# Reading a nanobody interface on a MazG domain

The surface this nanobody covers is largely helical, mixing acidic side chains with small and hydrophobic ones beside a loop. It belongs to the target, an Actinomycetes protein containing a putative MazG NTP pyrophosphohydrolase catalytic core domain.

Target sequence: MDISSAQKLAWENKLVKGFNTTDVSLEFGLLTAEVGEAFTAWRKGLPDLGEELADVFLYLAALAEMNGLDLDSEVARKIEKNGRRTYERNEHGAQIRTSGD

Starting nanobody: EVQLVESGGGLVQPGGSLTLSCAASGFTFSSYLMAWYRQAPGKKRELVAFITREGIEMYMDSVKGRFTISRDNAKNSVYLQMNSLRAEDTAVYYCAAVERKRDRISWGQGTLVTVSS

Predicted structure:
Amino acid sequence: MDISSAQKLAWENKLVKGFNTTDVSLEFGLLTAEVGEAFTAWRKGLPDLGEELADVFLYLAALAEMNGLDLDSEVARKIEKNGRRTYERNEHGAQIRTSGD
Amino acid sequence: EVQLVESGGGLVQPGGSLTLSCAASGFTFSSYLMAWYRQAPGKKRELVAFITREGIEMYMDSVKGRFTISRDNAKNSVYLQMNSLRAEDTAVYYCAAVERKRDRISWGQGTLVTVSS
Repeated sequence: MDISSAQKLAWENKLVKGFNTTDVSLEFGLLTAEVGEAFTAWRKGLPDLGEELADVFLYLAALAEMNGLDLDSEVARKIEKNGRRTYERNEHGAQIRTSGD
Repeated sequence: EVQLVESGGGLVQPGGSLTLSCAASGFTFSSYLMAWYRQAPGKKRELVAFITREGIEMYMDSVKGRFTISRDNAKNSVYLQMNSLRAEDTAVYYCAAVERKRDRISWGQGTLVTVSS
């Protein structure tokens, strides 16, 4: 399954179930809550970490749909952009970004 | 059944402070995302702030730095401390409980806050 397919299927499930499709602020709240759940699952060694991370992704995909974005395209563009960035080391050996955005 | 009862609204002068409280019952309070919404006359109900069960807070820009949301899981209560109140904060304030994974909001009855000289 690719990101575009997951975004479409998650959105259709929201429509069928009558879930939130209009209140963007609420969806950010739900995303934030799910990040908290994922952190707790990881910290406590709970077996549901994978499920919680999947829920994080699905809320993110719903936010993309609410805002007319294709998350697959946005991710692909950002990965390519990050790959074009160049780095140089400053006088202390740390990498400092010099191009790309 | 989810029940939410707001209190603490009233008339206050600009620059004043109020604390809103929301008592919750009928659900496992500690597992819900809790929020405050408000609705000014003639406007849509809008989010003010939310707080996750882990205590992560988020605020709309219009209230950030002036309002503080908090929760007390032992008392099944959520609070909104409102400082430096302005006329534009005049609204009915609603407590909301958000059922994760069903995207459902349960609402309280609302409490009126009026900021006027």

None of these binders was made or assayed; all structures and binding effects are predictions. Each design is built on and compared with the reference, the best design so far. Numbering is sequential along each chain, and residues are the binder's unless marked as the target's.

## CDR3 and its neighbours

What does p.Glu54Gln + p.Arg100Tyr + p.Lys101Glu do to the starting nanobody?

Prediction: It is expected to reduce affinity greatly. In the reference, Glu54 hydrogen-bonds to target Thr40, Arg100 forms salt bridges with target Glu34 and Glu37, and Lys101 with target Glu51 and Asp55. The variant cannot be placed reliably. Losing positive charge near these acids is a plausible cause, though no mutation is isolated.

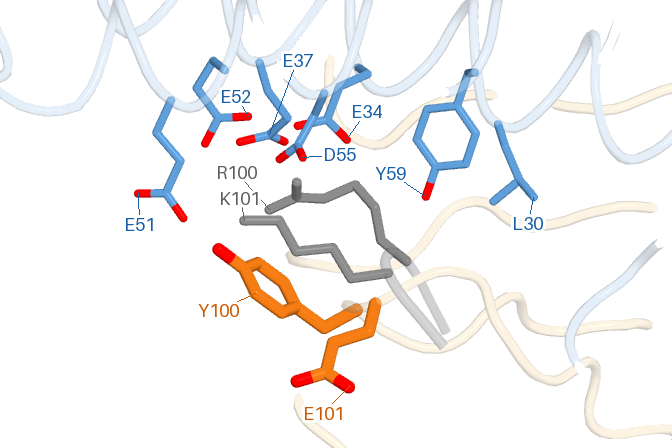
Mutations p.Arg100Tyr + p.Lys101Glu overlaid on the reference pose near target Glu34, Glu37 and Asp55, with old side chains gray, new ones orange and target residues blue. Dashes in these pictures mark polar contacts in a single prediction; only those that persist from model to model count as bonds in the text.

How does p.Ile56Leu + p.Val98Phe + p.Arg102Ala fare?

Prediction: It is far inferior by the score. Ile56 originally rests against target Thr32, Val98 against target Leu26 and Leu30, and Arg102 against target Phe19. Phenylalanine may crowd the leucines, but no dependable structure emerges to show this.

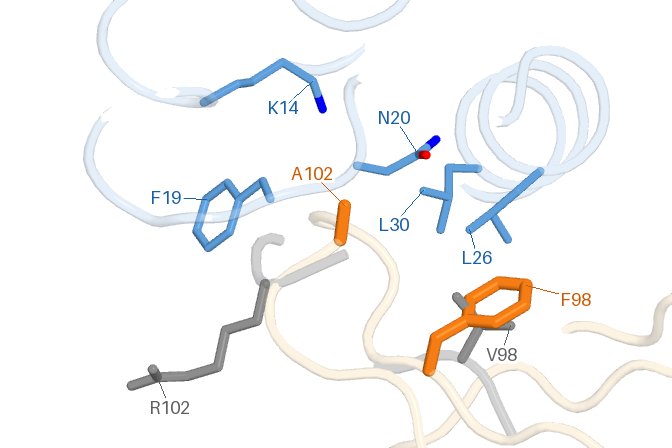
Mutations p.Val98Phe + p.Arg102Ala near target Phe19, Leu26 and Leu30.

What follows from p.Arg102Lys + p.Asp103Leu?

Prediction: Binding is much less likely, by the model. Both original residues touch target Phe19, and Asp103 forms a salt bridge with target Lys14. The new arrangement is uncertain, but leucine cannot supply that charge pairing.

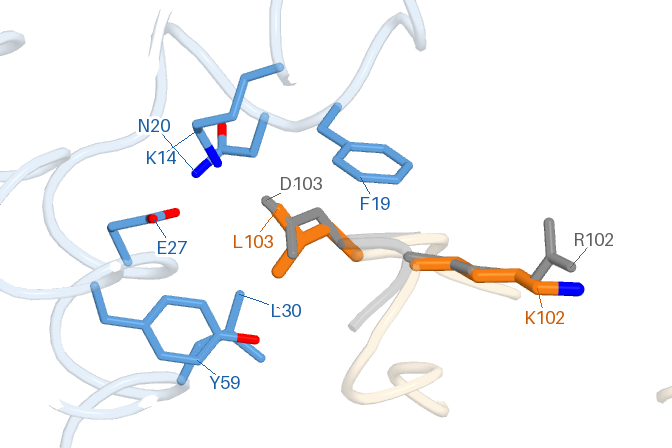
Mutations p.Arg102Lys + p.Asp103Leu near target Lys14 and Phe19.

And p.Val98Thr + p.Asp103Trp?

Prediction: The predicted effect is strongly negative, with no trustworthy placement. Threonine brings a hydroxyl to a site facing target leucines, while bulky tryptophan removes the acid paired with target Lys14. Either could be responsible.

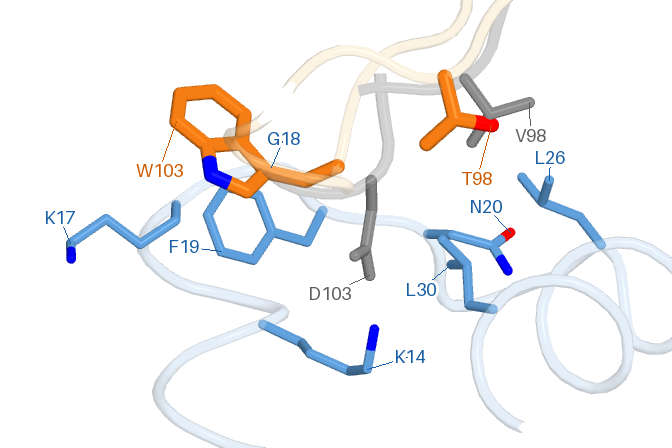
Mutations p.Val98Thr + p.Asp103Trp overlaid on the reference pose near target Lys14 and Leu26.

Does p.Arg100Lys alone make a difference?

Prediction: It is expected to reduce affinity. Arg100 pairs with target Glu34 and Glu37, whereas the lysine variant finds no convincing position. Positive charge alone is apparently insufficient here.

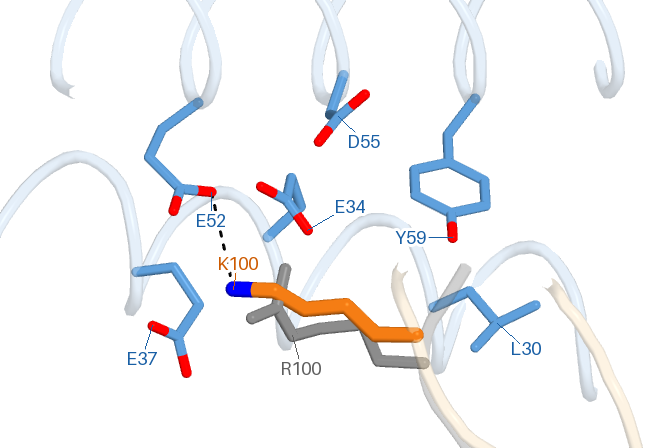
Mutation p.Arg100Lys near target Glu34 and Glu37.

Does p.Asp103Glu alone make a difference?

Prediction: It is expected to enhance affinity, and this design becomes the reference. Glu103 keeps the salt bridge to target Lys14 and contact with target Phe19 and Leu30. It adds a hydrogen bond to the backbone of target Asn20, probably through its longer reach, while remaining near the like-charged target Glu27. Elsewhere, Arg100 gains contact with target Leu30, and Lys101 loses its bridge to target Asp55.

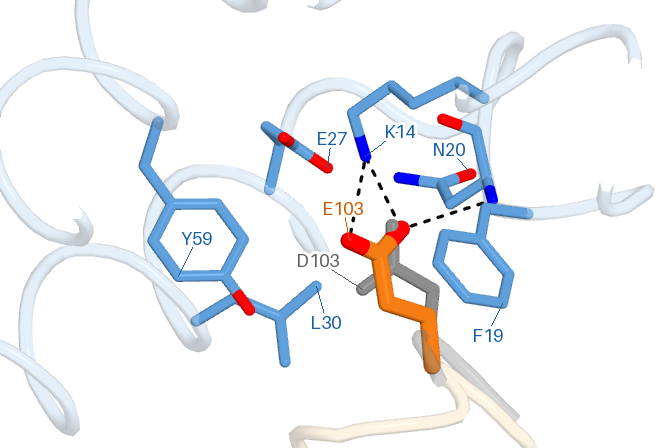
Mutation p.Asp103Glu near target Lys14, Phe19 and Asn20.

## Along the target helix

With Glu103 in place, what does p.Arg100His do?

Prediction: This design is inferior by the score. Histidine still touches target Leu30 and Ala33, but trades arginine's salt bridges and backbone hydrogen bond to target Tyr59 for hydrogen bonds to target Glu34 and the target Leu30 backbone. Lys101 gains bridges to target Glu34, Glu52 and Asp55, apparently without compensating.

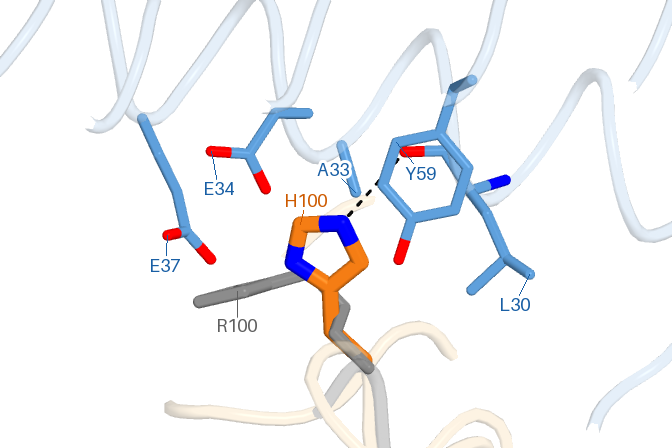
Mutation p.Arg100His near target Leu30, Glu34 and Tyr59.

What about p.Arg53Lys + p.Arg100Val?

Prediction: The predicted effect is positive, and both mutations carry forward. Lys53 preserves the salt bridge to target Glu37. Val100 gives up arginine's bridges but still nestles against target Leu30 and Ala33, keeping the backbone bond to target Tyr59. A compact hydrophobic group may suit this spot, though the credit cannot be divided between the mutations.

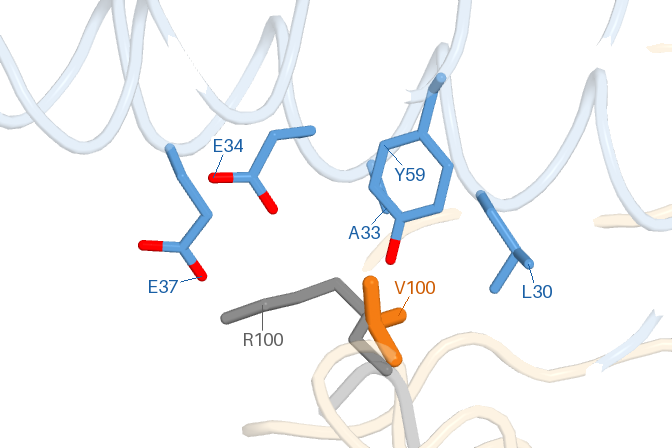
Mutation p.Arg100Val near target Leu30, Ala33 and Tyr59.

## The rim of the interface

How does p.Arg102Val + p.Ile105Pro compare?

Prediction: It is less likely to bind, by the model. Position 102 still only grazes target Phe19, and position 105 still meets target Leu26. Glu103 even gains a hydrogen bond to target Tyr59, and Arg104 to the backbone of target Lys17. The contacts do not explain the decline.

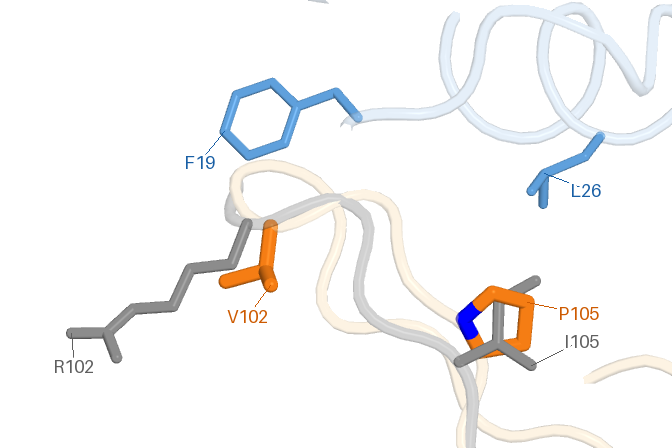
Mutations p.Arg102Val + p.Ile105Pro near target Phe19 and Leu26.

What comes of p.Tyr32Arg + p.Glu57Ala + p.Arg102Lys?

Prediction: Superior by the score, this becomes the reference. Positions 32 and 57 make no lasting target contact before or after, and position 102 still just brushes target Phe19. Leu33 gains contact with target Leu30. A more positive net charge might suit the acidic surface, but direct contacts explain little.

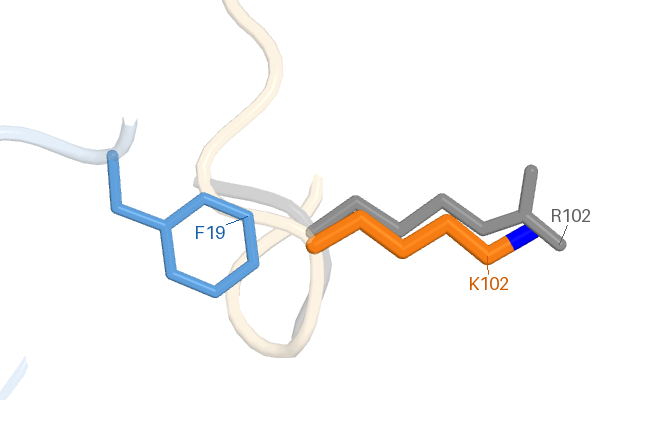
Mutation p.Arg102Lys beside target Phe19.

## Across the CDR loops

Where does p.Thr52Trp + p.Val100Ile stand?

Prediction: It is expected to reduce affinity sharply. Thr52 lies against target Thr32 and Ala33, and Val100 against target Leu30, Ala33 and Tyr59. Larger side chains may not fit so near the helix, although the variant's geometry is unresolved.

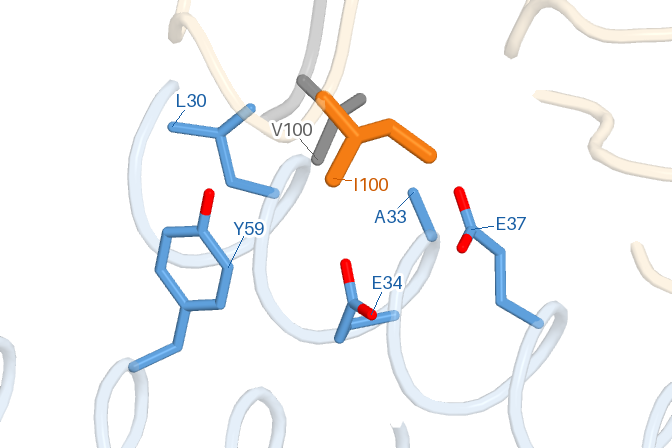
Mutation p.Val100Ile near target Leu30, Ala33 and Tyr59.

What happens with p.Lys101Met?

Prediction: By the model, this design is far less likely to bind. In the current reference, Lys101 bridges to target Glu34, Glu52 and Asp55. Methionine is similarly long but neutral, and no credible complex results, suggesting that the charge matters.

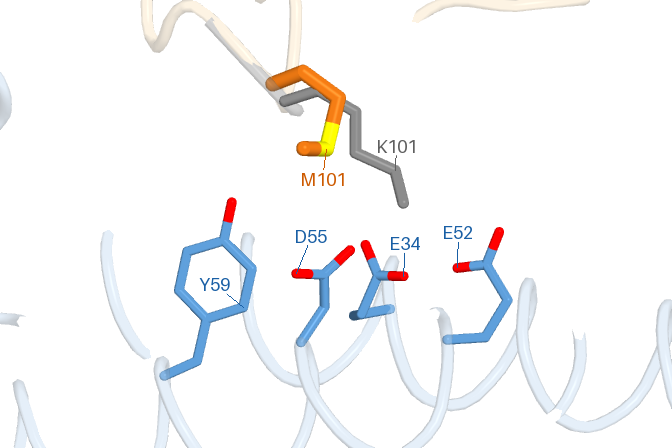
Mutation p.Lys101Met near target Glu34, Glu52 and Asp55.

What is the effect of p.Leu33Tyr + p.Glu54Arg?

Prediction: The predicted effect is strongly negative. Leu33 covers target Gly29 and Leu30, while Glu54 sits over target Gly36, near target Glu37. Arginine should relieve that repulsion, yet the variant has no reliable placement. Glycines allow a close approach, which either larger residue might obstruct.

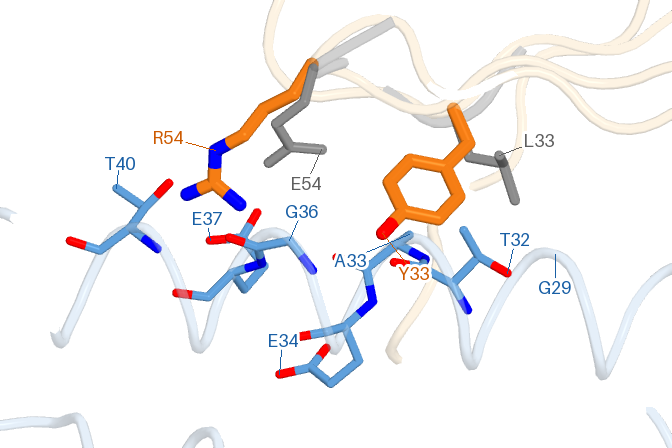
Mutations p.Leu33Tyr + p.Glu54Arg overlaid on the reference pose near target Gly29, Gly36 and Glu37.

How does p.Val100Ser fare?

Prediction: It is inferior by the score. Serine retains the backbone hydrogen bond to target Tyr59 but loses valine's packing against target Leu30, Ala33 and Tyr59. This single mutation suggests that the nonpolar contact contributes.

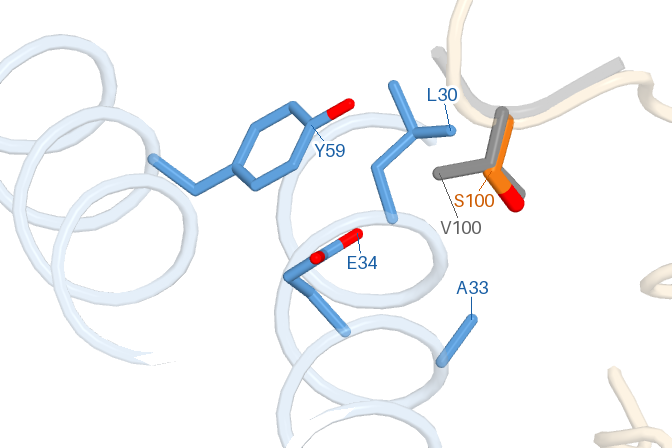
Mutation p.Val100Ser near target Leu30, Ala33 and Tyr59.

What about p.Met58Arg + p.Val98Thr + p.Val100Thr?

Prediction: Binding becomes much less likely, by the model. Met58 only skims target Thr32, whereas both valines meet target leucines. Threonine resembles valine in shape, so its polarity may be the cost, but the new contacts are uncertain and Arg58 could contribute.

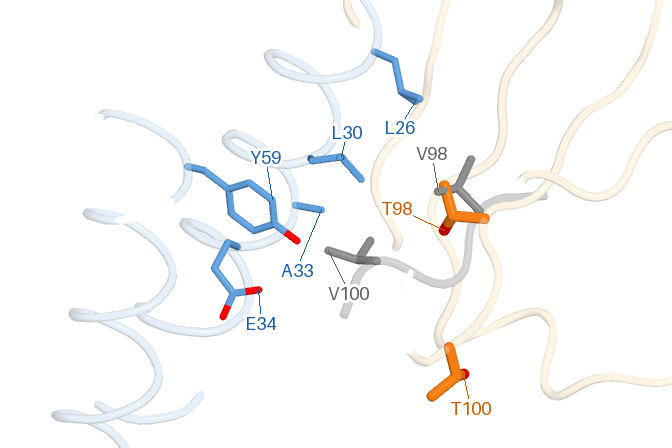
Mutations p.Val98Thr + p.Val100Thr overlaid on the reference pose near target Leu26 and Leu30.

What does p.Val98Met + p.Lys102Leu + p.Glu103His do?

Prediction: It is expected to reduce affinity greatly. Val98 contacts target Leu26, Lys102 hardly reaches target Phe19, and Glu103 engages target Lys14 and Asn20. No clear binding mode emerges; losing the acid is one plausible cause among these changes.

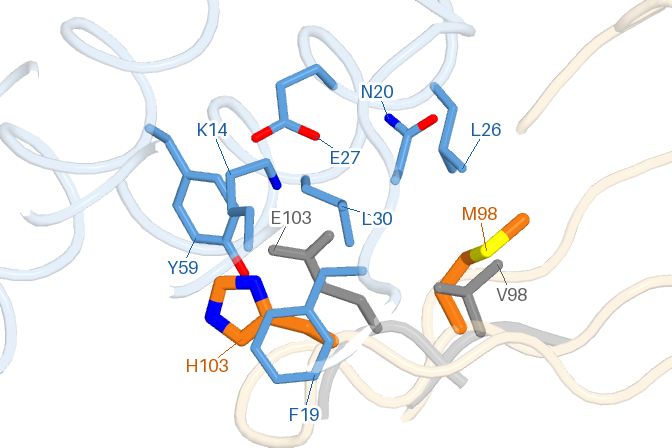
Mutations p.Val98Met + p.Glu103His near target Lys14, Asn20 and Leu26.

## The whole interface

The best design overall carries p.Tyr32Arg + p.Arg53Lys + p.Glu57Ala + p.Arg100Val + p.Arg102Lys + p.Asp103Glu. It is far superior to the start by the score, and its interface is predicted with moderate confidence.

Final sequence: EVQLVESGGGLVQPGGSLTLSCAASGFTFSSRLMAWYRQAPGKKRELVAFITKEGIAMYMDSVKGRFTISRDNAKNSVYLQMNSLRAEDTAVYYCAAVEVKKERISWGQGTLVTVSS

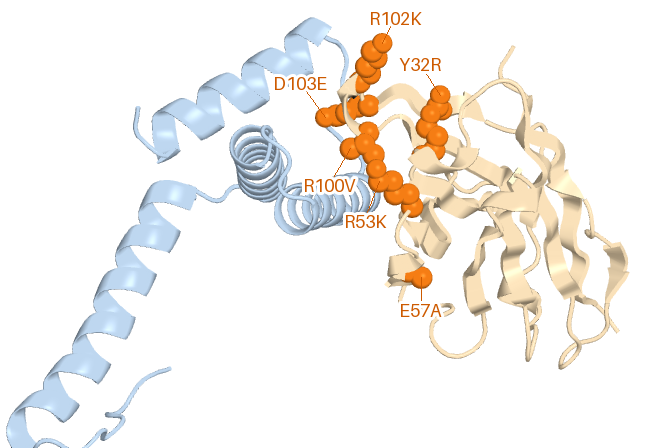
The final complex, with the target pale blue, the binder pale orange and side chains differing from the start as orange spheres.

The predictions favor a CDR3 combining charge pairs with compact hydrophobic groups: glutamate at 103 for target Lys14 and Asn20, lysine at 101 for the target's acidic cluster, and valines at 98 and 100 against target Leu26 and Leu30, respectively. Leu33, Phe50, Thr52, Ile56 and Ile105 line the helix, Lys53 pairs with target Glu37, and framework Tyr37 and Leu47 meet target Asp23 and Ser25, though none of these supporting positions is varied alone.

The predictions disfavor neutral methionine at 101 and serine, histidine or lysine at 100. Less certainly, because the mutations come in groups, they argue against removing the acid at 103, replacing Val98, or adding bulk at 33, 52 and 54, where the binder lies close to the helix.